Minibinder variants against the nucleoid occlusion factor SlmA

A phenylalanine stands out in this site on SlmA from Marinobacter nauticus, offering an aromatic surface among helices that also carry glutamates, glutamines and arginines. Every structure and outcome here reflects how a computer model sees the interface, and none is a laboratory measurement.

Target sequence: MTNQKPSRRESILQALVELLQSDPGARITTAGLAKTVGVTEAALYRHFPSKRKMFEALIEFAEEAVFSRCQVILQEQEDVRVRLQQLSHLVLVFAERNPGLCCVLTGDALMGEDESLRKRASQFFERLETQIRQALKEGEIRQGLRPRTTAARGADFVMVFVEGRIQRFVRSSFLRLPTSDFDEAWGLVSEAVWG

Starting minibinder, 94 residues: MPESDWSEDERIVRALIEDFLDMPLFIAQIRRLNAAARYAERRLGRRMAAEIRSAGWVYVETGDLEKARRAFERALADPEFRRALARAERRRRQ

Predicted starting complex, target first:
Amino acid sequence: MTNQKPSRRESILQALVELLQSDPGARITTAGLAKTVGVTEAALYRHFPSKRKMFEALIEFAEEAVFSRCQVILQEQEDVRVRLQQLSHLVLVFAERNPGLCCVLTGDALMGEDESLRKRASQFFERLETQIRQALKEGEIRQGLRPRTTAARGADFVMVFVEGRIQRFVRSSFLRLPTSDFDEAWGLVSEAVWG
Amino acid sequence: MPESDWSEDERIVRALIEDFLDMPLFIAQIRRLNAAARYAERRLGRRMAAEIRSAGWVYVETGDLEKARRAFERALADPEFRRALARAERRRRQ
Repeated sequence: MTNQKPSRRESILQALVELLQSDPGARITTAGLAKTVGVTEAALYRHFPSKRKMFEALIEFAEEAVFSRCQVILQEQEDVRVRLQQLSHLVLVFAERNPGLCCVLTGDALMGEDESLRKRASQFFERLETQIRQALKEGEIRQGLRPRTTAARGADFVMVFVEGRIQRFVRSSFLRLPTSDFDEAWGLVSEAVWG
Repeated sequence: MPESDWSEDERIVRALIEDFLDMPLFIAQIRRLNAAARYAERRLGRRMAAEIRSAGWVYVETGDLEKARRAFERALADPEFRRALARAERRRRQ
């Protein structure tokens, strides 16, 4: 037996992600979540004062996982084309490994929840778009590699690809994998951005 | 290499890596990886933290624990990582 058991907080969040994966359209109740975890609702409230806070923590988890790795890519890769390919792939791999979390990020799991959560989820993608836009500007300045249009419009296009792949994943009940034929698909995106 | 030859920092980093590899819940795994990287950054430097994150991300990308273990062993064997461990040990003794 190891001493590395998940915390109660981590177990609650994992149970929530798993419930969202198994029934993407369902409204999750705190009573149902407590039953799934095998604890009382009072025990849930000791860790999370509301369901809104549980969803916020899931979004924060996604940000921590993705953007800590983005930092490494930006430090290690000087070629903007490689950076964007790796950033895009990273997000799609993360999505593929976390179907229930994708339901939160797309907003599908947030129907009927506190309205602020949709804005909070959109901030995940806004932050990614900012990273991509900044990388495109740096590539133009440092590498002389101009997008066919503007950095802002190029970033928007890359985000359409990334978000579209995640949305299709959720809408297909997780059958259309976000990383399907990634190298070929990225080739088309890269051609659109830089020619 | 024998566990008895590991410095304090190497022992802690390896324990944190095992916390990551042994964790059954993905949410908890990512937090363990970032904890290992934060320790490495504080004690050994930003480059060593980046090596830890990159090795752990092999598991995220492939789902293959054996590939991830090999990536961590490569990171720990890296001459830069070995030098960082040695510098941290000298600081502890000074």

That residue is target Phe61, covered by Phe26, Ile27 and Ile30 of binder helix 2. Binder helix 3 lies against target Arg69, Val72, Leu90 and Arg97. Each mutant is compared with the parent sequence, meaning the best design so far.

The first mutant is M23R/F26R. Binder Met23, in the loop before helix 2, rests on target Pro6, while Phe26 touches target Phe61, Arg97 and Asn98. The modelled interface deteriorates severely, and the parent sequence stays. No reliable pose emerges, so the new contacts are unknown. Charged side chains probably suit these largely nonpolar contacts poorly, though neither change is isolated.

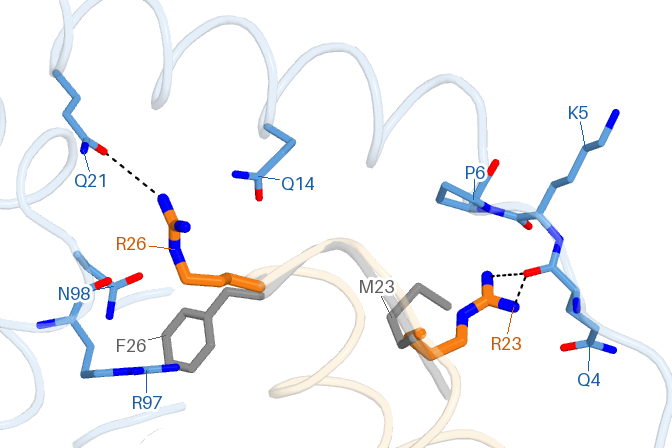
F26R and M23R, with old side chains in gray, new ones in orange and target residues, including Pro6, Gln14, Arg97 and Asn98, in blue. Each close-up shows one of several predicted models, with close polar atoms joined by dashes; the discussion ignores those that don't recur across predictions.

W6Y/S54N alters binder Trp6, a loop residue with no lasting target contact, and Ser54 of helix 3, which hydrogen bonds to target Arg69. The mutant performs about the same in silico and is set aside. Asn54 keeps that bond and adds one to target Glu76. Another small polar residue apparently fits, but the extra bond brings no evident gain.

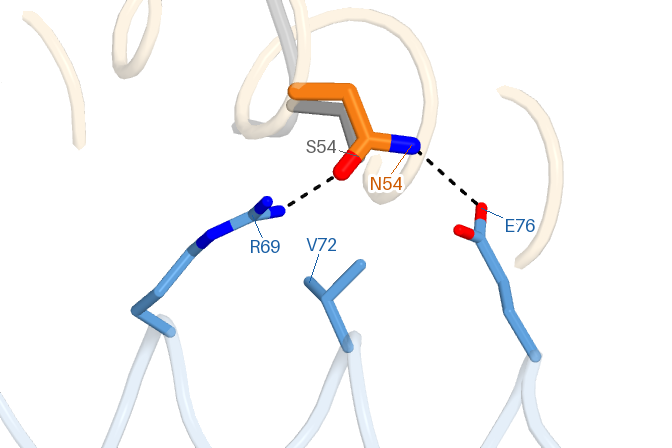
S54N beside target Arg69, Val72 and Glu76.

In R38K/W57Y, the outgoing Arg38 of helix 2 forms a salt bridge with target Glu64, and Trp57 of helix 3 lies against target Arg69 and Leu90. This mutant underperforms by a wide margin in silico. Lys38 loses the bridge, while Tyr57 keeps the same partners. Lysine's shorter reach or tyrosine's smaller ring could be responsible. The bridge also vanishes in W6Y/S54N without evident cost, which casts more suspicion on the ring.

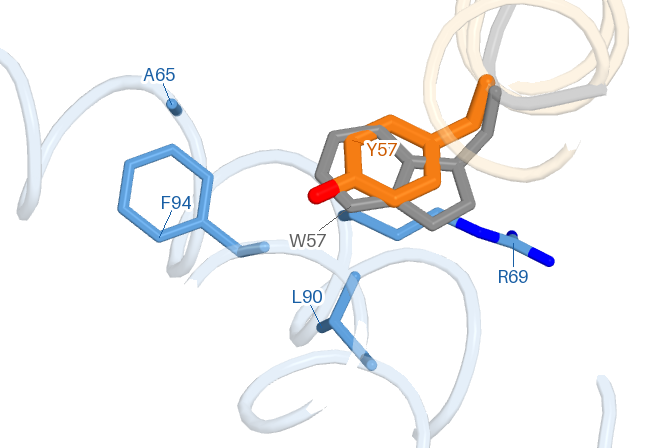
W57Y among target Ala65, Arg69, Leu90 and Phe94.

P24R/A50F replaces the binder's loop residue Pro24, which has no steady partner, and Ala50 of helix 3, which touches target Val72. The modelled interface deteriorates. Arg24 finds no partner, and Phe50 spreads across target Gln71, Val72 and Gln75, while binder Ala28 leaves target Glu10. A large ring may suit this partly polar patch poorly, or losing proline may loosen the loop.

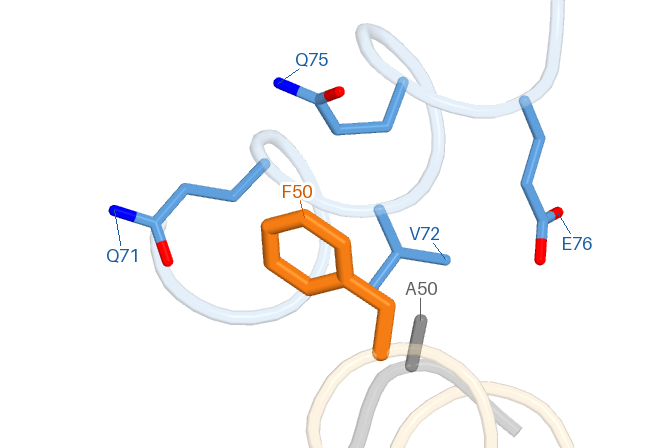
A50F with target Gln71, Val72, Gln75 and Glu76.

M23S changes only the loop methionine that rests on target Pro6. In silico, the mutant underperforms heavily. Ser23 makes no lasting contact, and binder Arg32 trades its salt bridge with target Glu10 for a bond to the backbone of target Gln4. Methionine's long nonpolar side chain probably seats the loop in a way serine cannot.

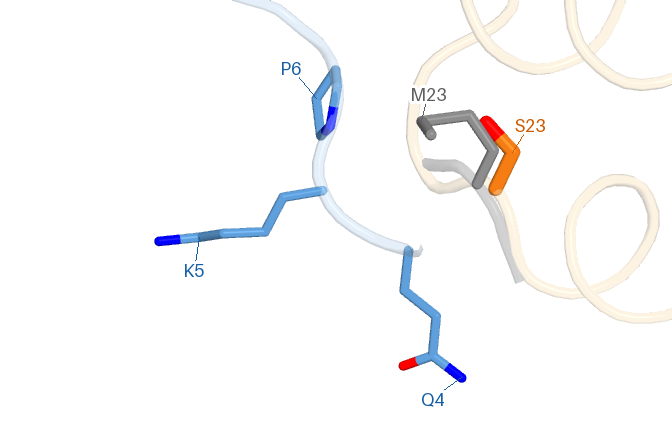
M23S near target Gln4, Lys5 and Pro6.

N34H/A50N involves Asn34 of helix 2, hydrogen bonded to target Glu64 and Ser68, and Ala50, which touches target Val72. The modelled interface improves, and this mutant becomes the parent sequence. His34 keeps those bonds and also leans against Glu64. Asn50 retains the valine contact and bonds to target Gln75. Each seems to add contact while respecting a polar surface, although their shares cannot be separated.

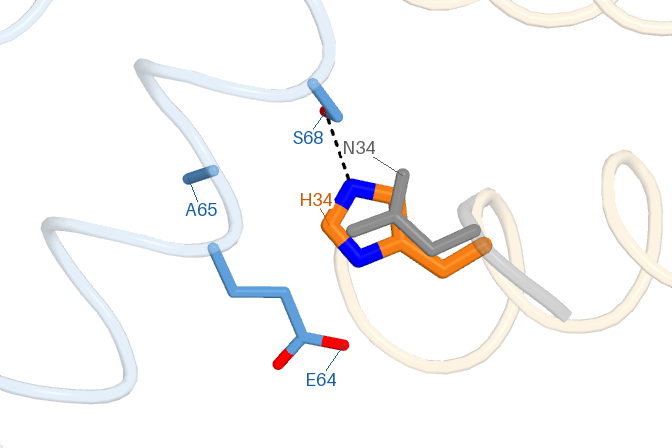
N34H alongside target Glu64, Ala65 and Ser68.

Both changes in A49K/R53N fall on binder helix 3, where Ala49 has no steady partner and Arg53 lies against target Val72. The mutant outperforms the parent sequence in silico and replaces it. Lys49 only grazes target Gln71 and Gln75. Asn53 keeps the valine contact and hydrogen bonds to target Arg69, and binder Phe26 now reaches target Phe94. Removing a positive charge near Arg69 may help, but neither change is tested alone.

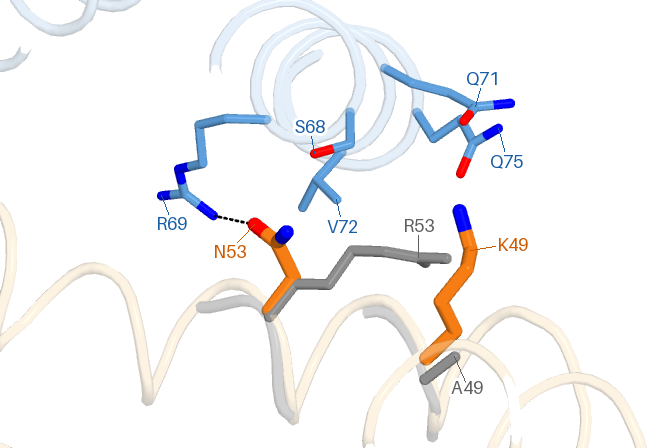
R53N and A49K with target Arg69, Gln71, Val72 and Gln75.

N50I/S54Y exchanges binder Asn50, which touches target Val72 and bonds to Gln75, and binder Ser54, which bonds to target Arg69. The modelled interface deteriorates sharply, and the mutant is dropped. The binder cannot be placed with confidence. Isoleucine's side chain cannot hydrogen bond and tyrosine may be too bulky here, but either explanation remains an inference.

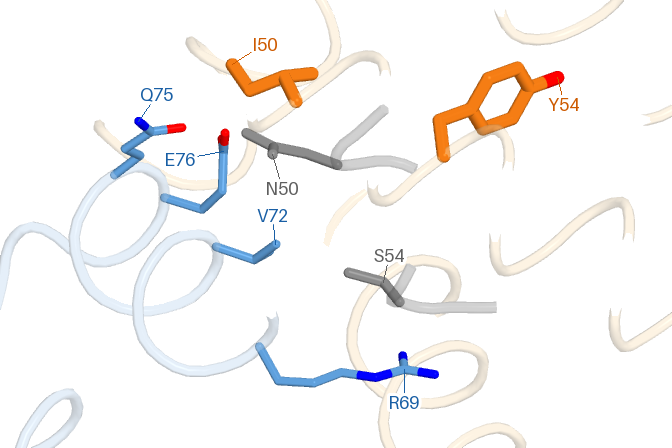
N50I and S54Y with target Arg69, Val72, Gln75 and Glu76.

D22N/N53Y pairs a change at Asp22 of helix 1, which lacks a steady contact, with one at Asn53, which meets target Arg69 and Val72. The modelled interface holds roughly level, so the parent sequence stays. Asn22 brushes target Gln4, and Tyr53 lies on target Ser68 and Val72 without bonding to Arg69. That bond therefore looks replaceable, consistent with a preference for an uncharged residue at binder position 53.

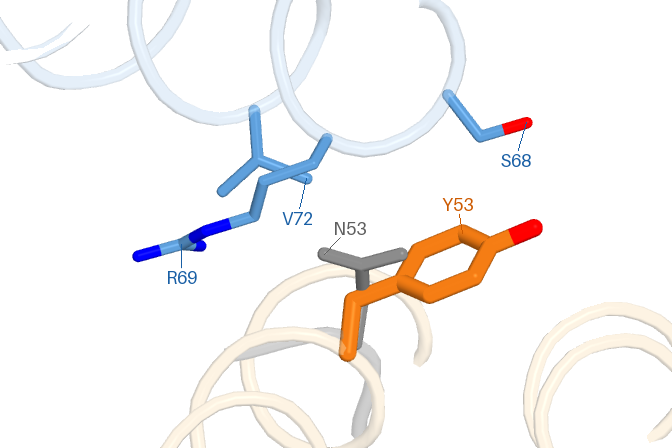
N53Y next to target Ser68, Arg69 and Val72.

W6Y now appears alone, at the loop tryptophan with no lasting target contact. The mutant is on a par with the parent sequence in silico and is not kept. Tyr6 also lacks a partner, which probably explains the indifference, despite some shifting contacts elsewhere.

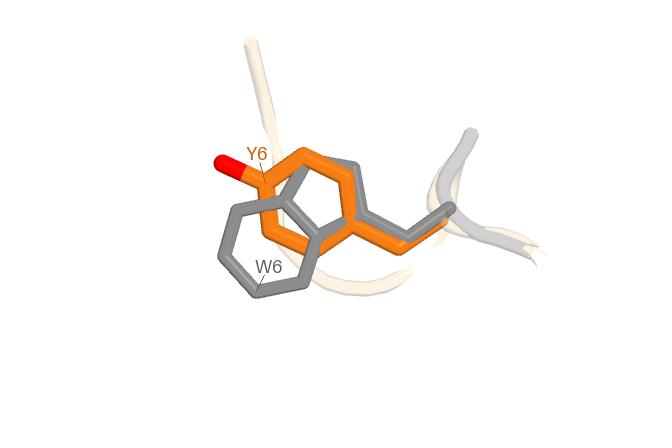
W6Y, with no target residue close enough to draw.

H34L/N50F removes binder His34, which bonds to target Glu64 and Ser68 and touches Ala65, along with binder Asn50, the partner of target Val72 and Gln75. The mutant greatly underperforms in silico. No dependable pose remains. Neither new side chain can hydrogen bond, so the likely cost is leaving polar target groups unsatisfied.

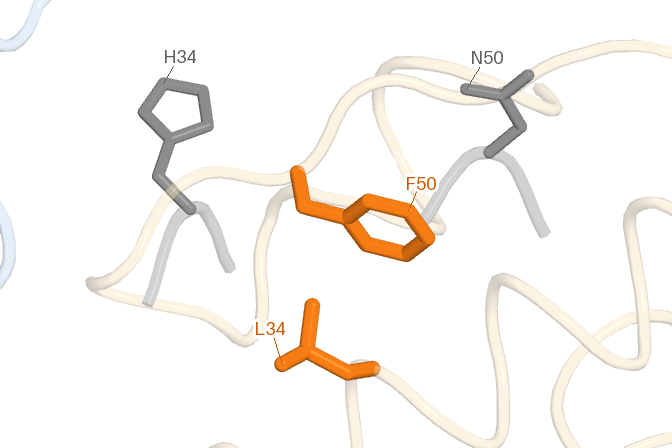
H34L and N50F, with the old binder laid onto the new pose and no target residue close enough to draw.

R32I replaces a helix 2 arginine that forms a salt bridge with target Glu10 and bonds to the backbone of target Lys5. The modelled interface improves slightly, and the change is carried forward. Ile32 scarcely reaches target Gln4, but binder Arg31 takes over the Lys5 bond and binder Ile27 gains contact with Glu10. The small benefit may come from these neighbors settling differently.

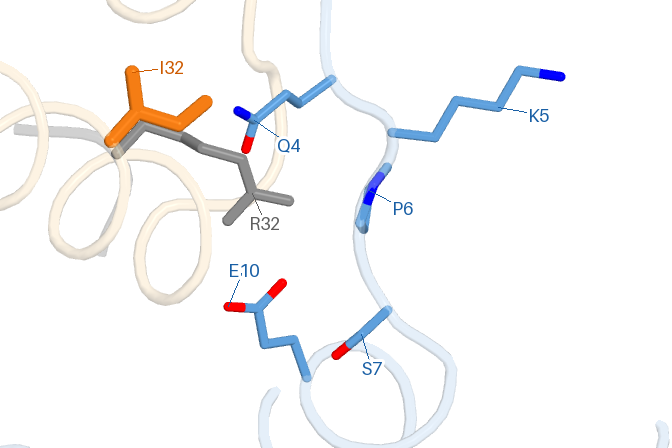
R32I near target Gln4, Lys5, Pro6 and Glu10.

E51M changes a helix 3 glutamate with no steady target partner. Performance in silico is essentially unchanged, and the parent sequence is retained. Met51 likewise makes no lasting contact. Binder Arg47 and Asn50 gain polar contacts with target Glu76, but these bring no evident advantage.

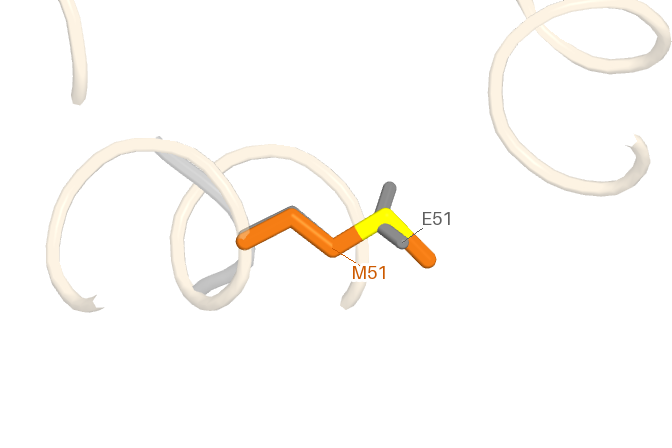
E51M, with no target residue near enough to show.

D19T/A28R alters Asp19 of helix 1, which touches target Thr2 and Asn3 and bonds to the latter's backbone, and Ala28 of helix 2, which sits on target Pro6. The mutant underperforms in silico. Thr19 touches target Gln4 instead, while Arg28 keeps the proline contact and forms a salt bridge with target Glu10. Binder Met23, Leu25 and Ile27 each lose some packing. Crowding by arginine or loss of the aspartate's bond may outweigh the new bridge.

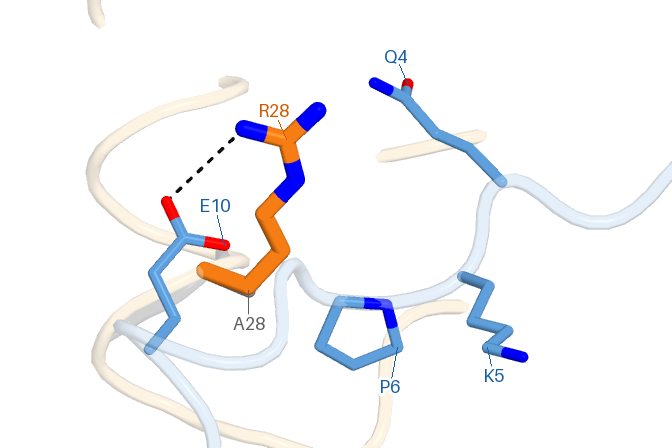
A28R with target Gln4, Lys5, Pro6 and Glu10.

The best design overall carries R32I/N34H/A49K/A50N/R53N. It far outperforms the starting sequence in silico, and its interface is predicted with confidence.

Final sequence: MPESDWSEDERIVRALIEDFLDMPLFIAQIRILHAAARYAERRLGRRMKNEINSAGWVYVETGDLEKARRAFERALADPEFRRALARAERRRRQ

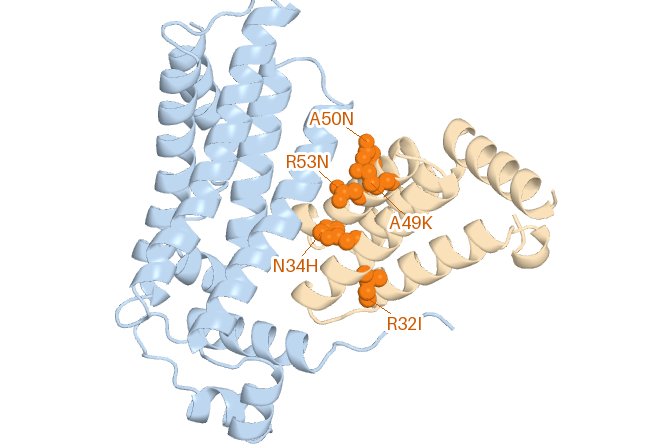
The final complex, with the target pale blue, the binder pale orange and side chains that differ from the start as orange spheres.

The predictions favor a nonpolar core, with binder Met23 on target Pro6, binder Phe26, Ile27 and Ile30 around target Phe61, and the broad ring of binder Trp57 against target Arg69, Leu90 and Phe94. Of these, only Met23 is tested alone. Binder Arg31 pairs with target Glu10, and the binder backbone bonds to target Gln14 and Arg97, though no mutant isolates these contacts.

Beside that core, the predictions favor hydrogen bonding side chains: histidine at binder position 34 for target Glu64 and Ser68, asparagine at 50 for target Gln75, and serine or asparagine at 54 for target Arg69. Binder position 53 accepts uncharged asparagine or tyrosine. They disfavor serine at 23 and, on the weaker evidence of paired changes, arginine at 23, 24, 26 or 28, a smaller ring at 57, tyrosine at 54, and large nonpolar side chains at 34 or 50.